# A nanobody against a phage tail assembly protein

The target is a phage tail assembly protein, or possibly one domain of it. The site is mostly helical, mixing charged side chains with hydrophobic ones.

Target sequence: MARYDHEKLIEGLNNLTGFDFTKAELRVRREGDVMPDITFSKRFQAEIAAIALKESAKVLMTMPISDFAEMCAEVGVFLLRGSAEKKGLHLDNNAEELPSDLESAEA

Starting nanobody: QVQLVESGGGLVQSGDSLRLSCTASGRSISNFYLGWYRQAPGKRRELVADILPSGSTNYADSVKGRFTISRDNTKDTVYLQMNSLKPEDTAVYYCNAVDYNAMKLYWGKGTQVTVSS

The predicted pose of the binder on its target:
């Protein structure tokens, strides 16, 4: 059963730069994706995963739909978590903020 | 609304083990993307381990082979088994949950782990 490797994906995502982001965005926008925030586009998420895994997006799209959906969601979760971490670093240089201001429920 | 409560932290000696627990209330965690983060004073918060709804795991290099993340969806709980603890593991440990379908991210309040030499 064709699958992707979670650890390899995360490792690959950690090595990507804004060049990879911009390349993936331009490709999917040219193909007609009009999602206001491109980071929620499944097509964009698949392109990012393809770059991170060093695979073609077409090959990744041959996975069972549930595995493909999980892979795309991982990219979205990675970006969402990354945004939350940067907000923390921005607010408190070297002494990270409390998690509660990152949409967590109040105590 | 989801609330996350961590437990199991404490003061231990180098080489000891601890098990952290994080219990969710309000909703089932079966579809959640779960993780443990830590933050030492004056340091950036860092991912320690994560676990997918499918059960696939990933670890920071600094904890591979020593820490194990697991989940028990019937108890709505995620665990971090920490073995061979080192002073550099001293930090506040935070549970993280992402309900990606709702586009919501939750943090616990944290539990302190202190490892003395």
């Amino acid at each position: 059963m064709a699958r992707y490797d979670h650890e390899k994906l995360i490792e690959g995502l950690n090595n990507l730069t804004g060049f990879d982001f911009t390349k993936a965005e331009l490709r999917v926008r040219r193909e007609g994706d009009v999602m206001p925030d491109i980071t929620f586009s499944k097509r964009f998420q698949a392109e990012i995963a393809a770059i991170a895994l060093k695979e073609s997006a077409k090959v990744l799209m041959t996975m069972p739909i549930s595995d493909f959906a999980e892979m795309c969601a991982e990219v979205g979760v990675f970006l969402l978590r990354g945004s939350a971490e940067k907000k923390g670093l921005h607010l408190d240089n070297n002494a990270e903020e409390l998690p509660s201001d990152l949409e967590s429920a109040e105590a | 609304q989801v609330q996350l409560v961590e437990s199991g932290g404490g003061l231990v000696q180098s080489g000891d083990s601890l098990r952290l627990s994080c219990t969710a209330s309000g909703r089932s965690i079966s579809n959640f993307y779960l993780g443990w983060y830590r933050q030492a004073p004056g340091k950036r918060r860092e991912l320690v381990a994560d676990i997918l709804p499918s059960g696939s795991t990933n670890y920071a290099d600094s904890v591979k082979g020593r820490f194990t993340i697991s989940r028990d969806n019937t108890k709505d709980t995620v665990y971090l088994q920490m073995n061979s603890l080192k002073p550099e593991d001293t930090a506040v440990y935070y549970c993280n949950a992402v309900d990606y379908n709702a586009m919501k991210l939750y943090w616990g309040k944290g539990t302190q782990v202190t490892v003395s030499s």

Residues are numbered sequentially along each chain, not by an antibody scheme. Every structure and change in binding here is computed, and none has been observed. Each round substitutes binder residues in the working design, the best so far.

## Around target R81 and H6

Round 1. Binder G35, in CDR1, only grazes target R81. Can we order G35->E without worrying about losing binding?

Prediction: no, binding likely drops sharply. No reliable pose emerges. Glutamate could in principle pair with arginine, but this spot probably lacks room for a long, charged side chain.

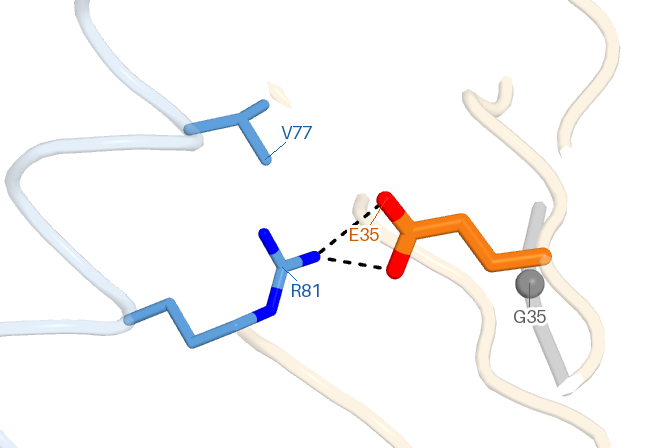
G35->E near target V77 and R81, with the old side chain gray, the new one orange and target residues blue. The close-ups each come from a single predicted structure, whose polar contacts are dashed; only those that persist from model to model count as bonds in the text.

Round 2. Binder N58, in CDR2, rests on target H6 and I10, while L105, in CDR3, meets target L80, R81 and A84. Does N58->Q/L105->F reduce affinity?

Prediction: yes, greatly. The complex has no dependable pose. Both side chains grow, so crowding is possible, but neither can be singled out.

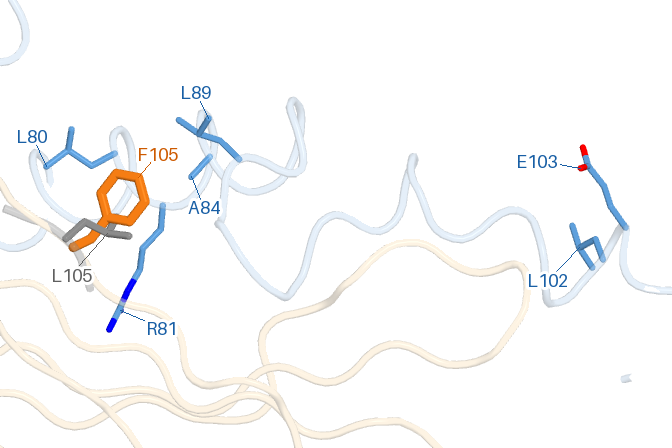
L105->F beside target L80, R81 and A84.

Round 3. Binder Y33 lies on target V77, its backbone hydrogen-bonded to target R81. Binder D50 bonds to target H6, which N58 also touches. Does Y33->L/D50->W/N58->H disrupt association?

Prediction: yes, severely. The pose is again uncertain. A bulky tryptophan replacing a small hydrogen-bonding residue is one suspect among three.

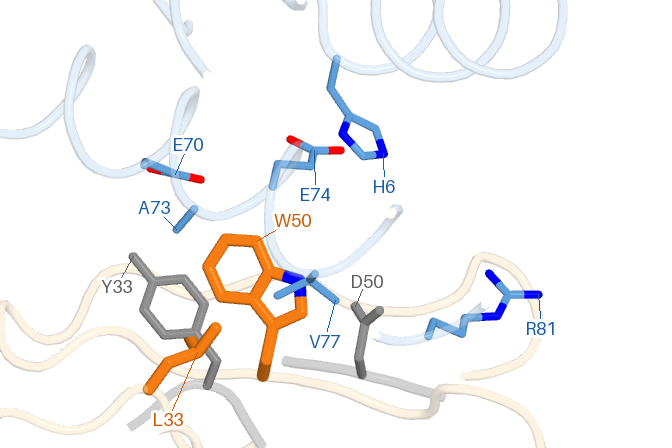
Y33->L/D50->W near target H6, E74, V77 and R81.

Round 4. With those starting contacts still in place, can we safely order Y33->F/N58->Y/L105->V?

Prediction: yes, binding should improve, and this becomes the working design. F33 covers target A73, E74 and V77, Y58 adds target E7, and V105 keeps target L80 and A84. Binder D50 gains a salt bridge to target R81, though binder D61 nears the like-charged target E11. Broader aromatic packing may help, but the credit is shared.

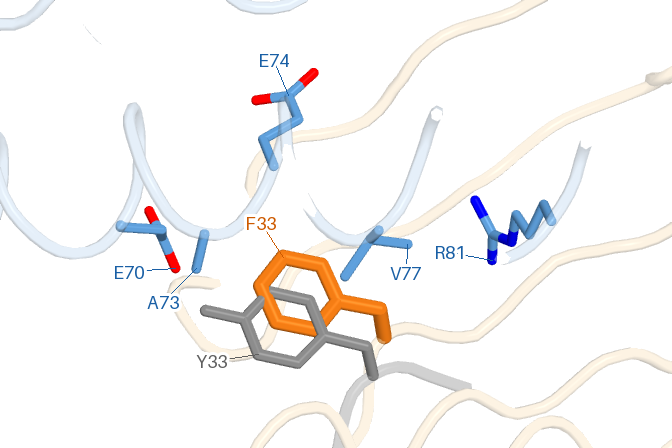
Y33->F against target A73, E74 and V77.

## CDR2 and its neighbors

Round 5. Binder L52 sits against target H6, E70 and E74. Does L52->N reduce affinity?

Prediction: no, it stays about level, so we keep L52. N52 hydrogen-bonds to both glutamates, while binder S54 loses its backbone bond to target E70 and Y58 leaves target H6. Polar gains plausibly offset these losses.

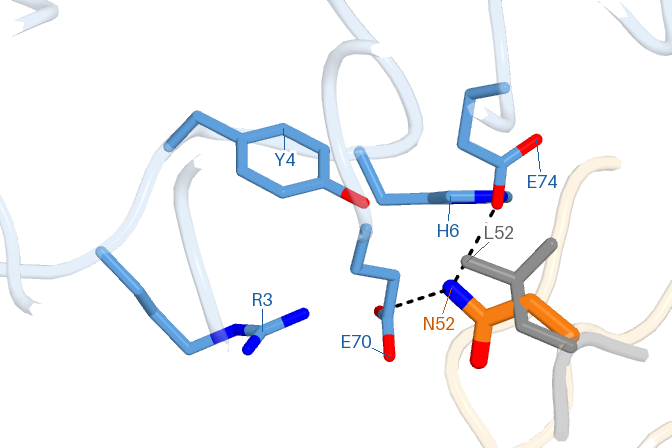
L52->N among target H6, E70 and E74.

Round 6. Binder Y58 covers target H6, E7 and I10, and N96, in CDR3, bonds to and rests on target R81. Does Y58->L/N96->Y disrupt association?

Prediction: yes, it weakens. Both replacements keep their partners, but the pose shifts, and target R81 trades binder V98 for Y37. Extra bulk beside the arginine may be responsible, as may the loss of the ring at 58.

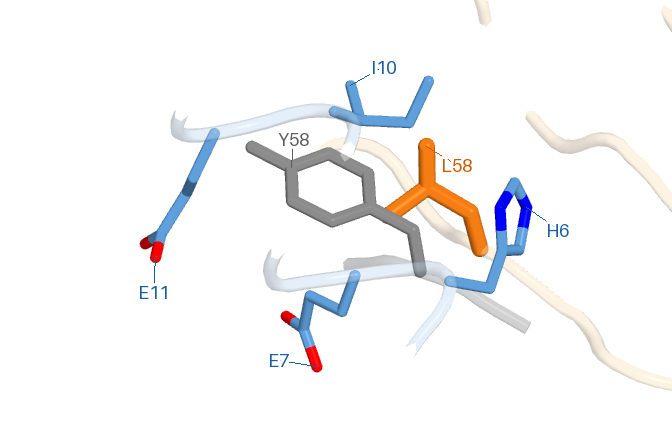
Y58->L beside target H6, E7 and I10.

## CDR3 and the helix carrying target V77

Round 7. Binder V98 nestles against target V77 and R81, while Y106 has no lasting target contact. Can we order V98->I/Y106->L without risking binding?

Prediction: no, binding likely falls steeply. I98 keeps both partners, L106 brushes target E96, and binder Y37 engages target R81. These contacts do not explain the loss.

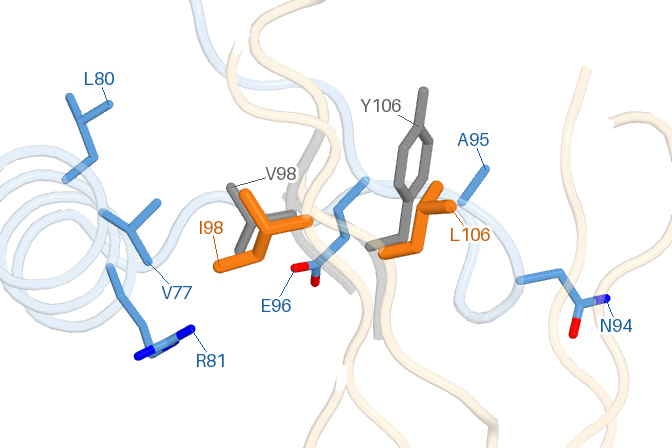
V98->I/Y106->L with target V77, R81 and E96.

Round 8. Binder Y100 hydrogen-bonds to target Q45 and covers target A73, G76, V77 and L80. Y106 remains clear of the target. Does Y100->L/Y106->L reduce affinity?

Prediction: yes, it does. L100 retains only A73 and V77, L106 makes no steady contact, and the pose moves. Lost contacts need not be the cause, since binder position 106 might support the loop.

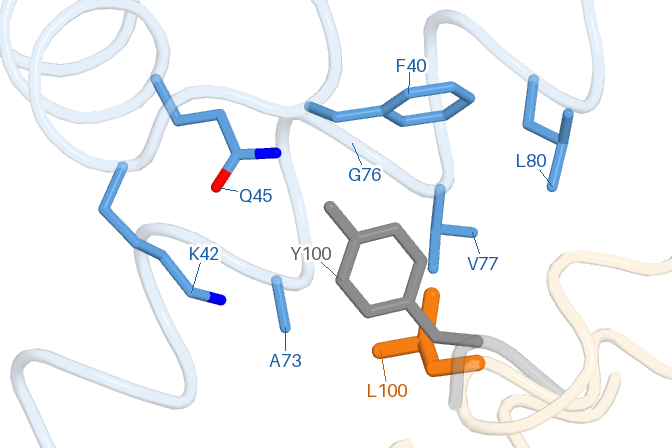
Y100->L near target Q45, A73, V77 and L80.

Round 9. Binder L34 skims target R81, S54 hydrogen-bonds to target E70, and M103 leans on target F40. Does L34->Y/S54->T/M103->I disrupt association?

Prediction: yes, it suffers. Y34 makes a backbone bond to R81 and I103 adds target L80. However, T54 lacks serine's backbone bond to E70, and binder F33 leaves target A73. These losses may outweigh the gains.

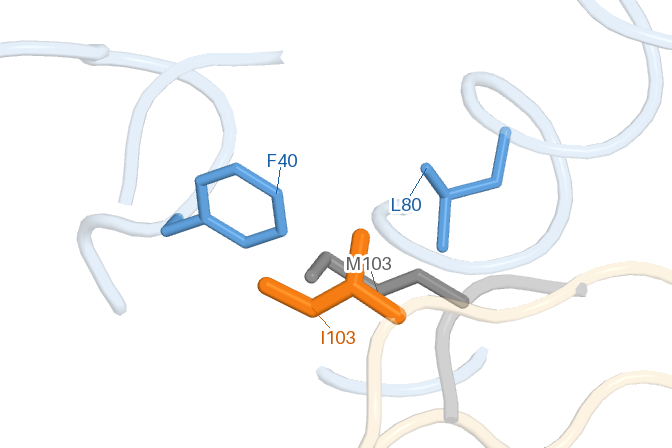
M103->I beside target F40 and L80.

## Packing across the three loops

Round 10. Binder G35 still only grazes target R81. Can we order G35->A without sacrificing binding?

Prediction: yes, binding should improve, and A35 joins the working design. It hardly touches R81 either, and binder D50 loses its salt bridge there, so contacts do not explain the gain. A methyl group may steady the backbone or fill a space too small for glutamate.

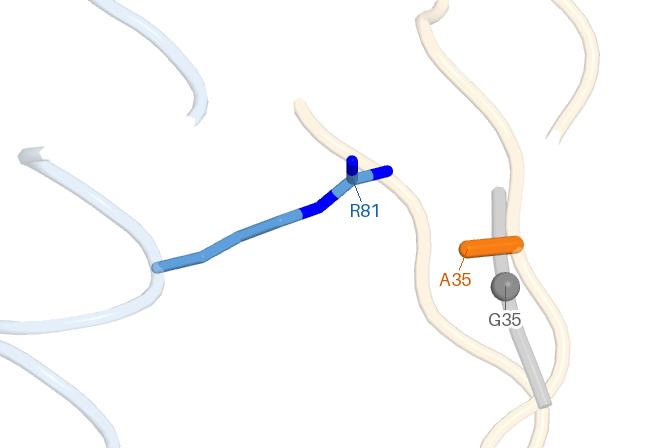
G35->A near target R81.

Round 11. Binder L52 meets target H6, E70 and E74, and M103 meets target F40. Does L52->I/M103->R reduce affinity?

Prediction: no, it raises it, and both enter the working design. Their partners are unchanged. Binder K64 gains a salt bridge to target E11, while Y58 leaves target H6. A subtle reseating may help, but we cannot separate the two substitutions.

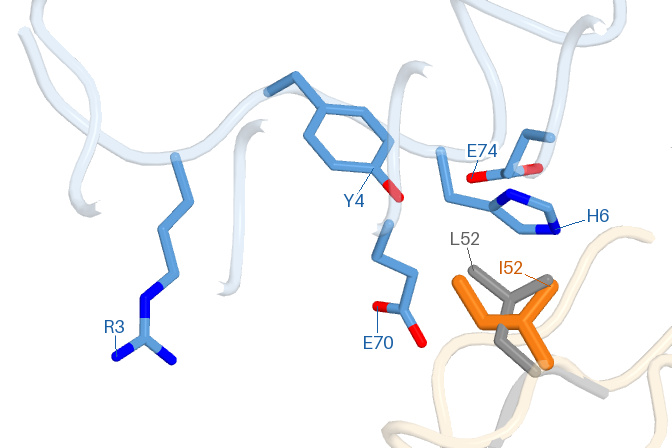
L52->I among target H6, E70 and E74.

Round 12. Binder N96 and V98 both touch target R81, and V98 also meets target V77. Does N96->H/V98->Y disrupt association?

Prediction: yes, drastically. No trustworthy pose remains. Two rings probably overfill a region suited to compact side chains.

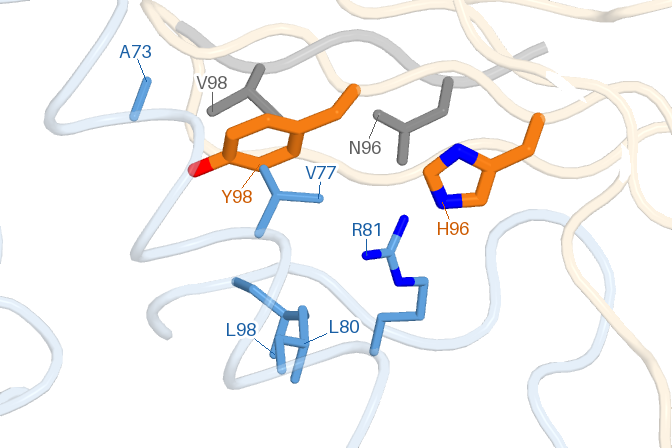
N96->H/V98->Y near target V77, L80 and R81.

Round 13. Binder Y58 rests on target E7 and I10, and V98 on target V77 and R81. Can we order Y58->A/V98->M and expect to keep binding?

Prediction: no, binding likely drops a long way. A58 keeps its partners, but M98 swaps R81 for target L80. Binder V105 loses L80, and K64 loses its bridge to target E11. Methionine may displace its neighbor, while alanine offers little surface.

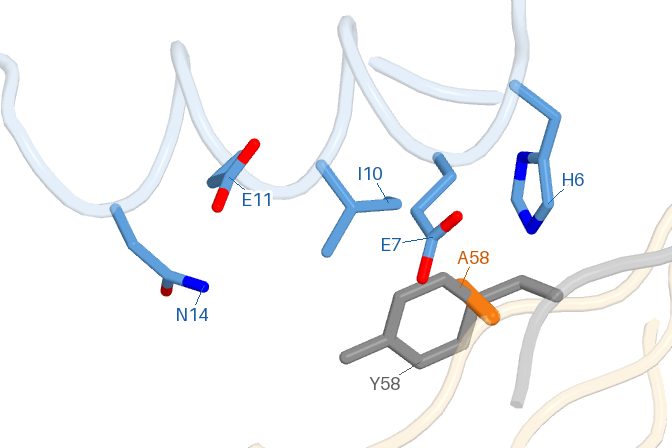
Y58->A beside target E7, I10 and E11.

Round 14. Binder A35 brushes target R81, and I52 packs against target H6, E70 and E74. Does A35->G/I52->G reduce affinity?

Prediction: yes, heavily. G52 has no lasting contact and the pose shifts. Binder D50 regains its bridge to R81 but loses H6, and F33 loses E70 and its bond to R81. A cavity at 52 likely compounds the removal of the helpful alanine.

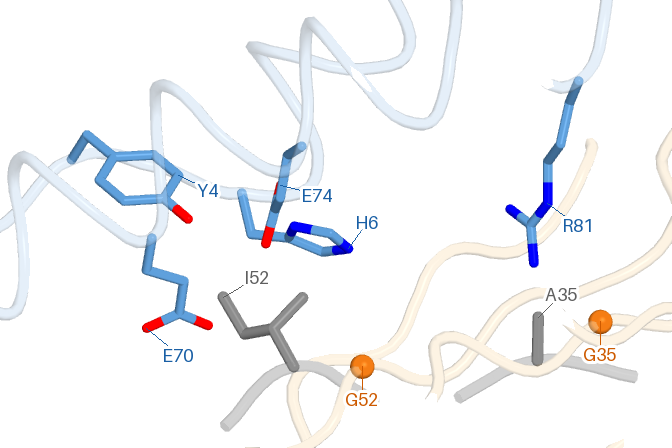
A35->G/I52->G with target H6, E70, E74 and R81.

## The surface from target F40 to R81

Round 15. Binder Y100 spans target F40, A73, G76, V77 and L80 and bonds to target Q45. Does Y100->S disrupt association?

Prediction: no, it is roughly unaffected, and we keep Y100. S100 merely brushes A73 and V77, so the ring's contacts apparently add little overall. This casts suspicion on Y106->L in rounds 7 and 8, though it is never tested alone.

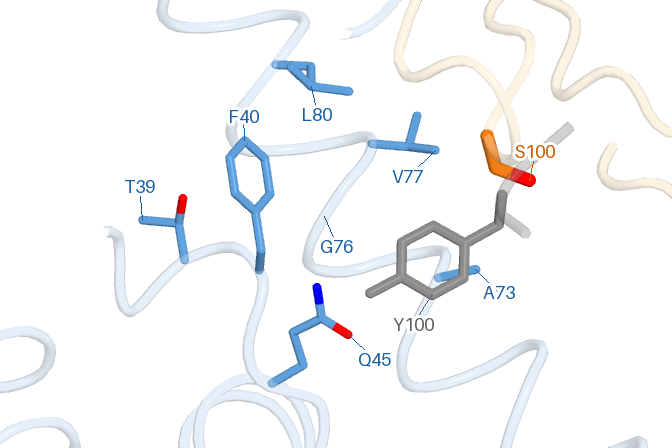
Y100->S near target F40, Q45, A73 and V77.

Round 16. Binder L34 hardly reaches target R81. Can we order L34->M without worrying about binding?

Prediction: yes, binding should hold about steady, and L34 stays. M34 is just as marginal a contact, and binder D50 no longer sits near target E74. This side chain probably faces the nanobody's core, where a similar hydrophobic residue serves.

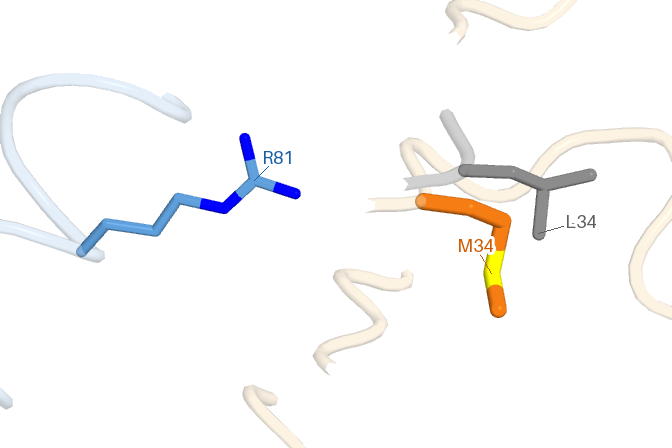
L34->M near target R81.

Round 17. Binder F33 covers target E70, A73, E74 and V77, A35 grazes target R81, and R103 meets target F40. Does F33->Y/A35->G/R103->M reduce affinity?

Prediction: yes, by a wide margin. Y33 packs only on V77, though its backbone still bonds to R81. M103 adds target L80, and binder D50 bridges to R81, but S54 loses its backbone bond to target E70. Tyrosine's hydroxyl may hinder close packing, although only position 35 has been tested alone.

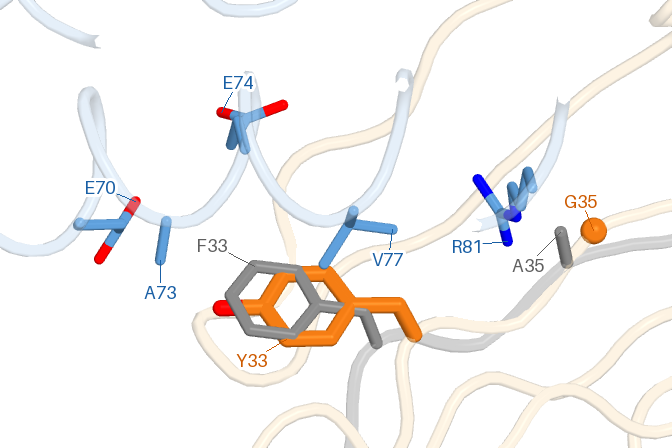
F33->Y/A35->G with target E70, A73, E74, V77 and R81.

## The whole interface

The best design comes from round 11 and carries Y33->F/G35->A/L52->I/N58->Y/M103->R/L105->V. It has a confidently modelled interface and is predicted to bind far better than the start.

Final sequence: QVQLVESGGGLVQSGDSLRLSCTASGRSISNFFLAWYRQAPGKRRELVADIIPSGSTYYADSVKGRFTISRDNTKDTVYLQMNSLKPEDTAVYYCNAVDYNARKVYWGKGTQVTVSS

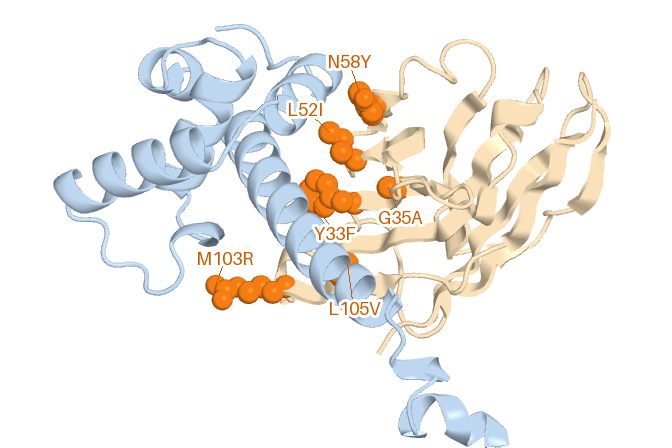
The final complex, with the target pale blue, the binder pale orange and the substituted side chains as orange spheres.

What does this target want? The predictions favor phenylalanine at binder 33, over target A73, E74 and V77, and alanine at 35. Binder 52 suits a medium side chain against target H6, E70 and E74, either hydrophobic or hydrogen-bonding. Binder D50 and S54 supply hydrogen bonds, Y58 covers target I10, and framework K64 pairs with target E7 and E11. Along target V77 to A84, compact N96, V98 and V105 are favored, with R103 on target F40. Most of these preferences come from combined substitutions.

The predictions tolerate serine at binder 100 and methionine at 34. They argue against glutamate at 35 and, less directly, against glycine at 52, added bulk at 50, 96 or 98, and leucine at 106.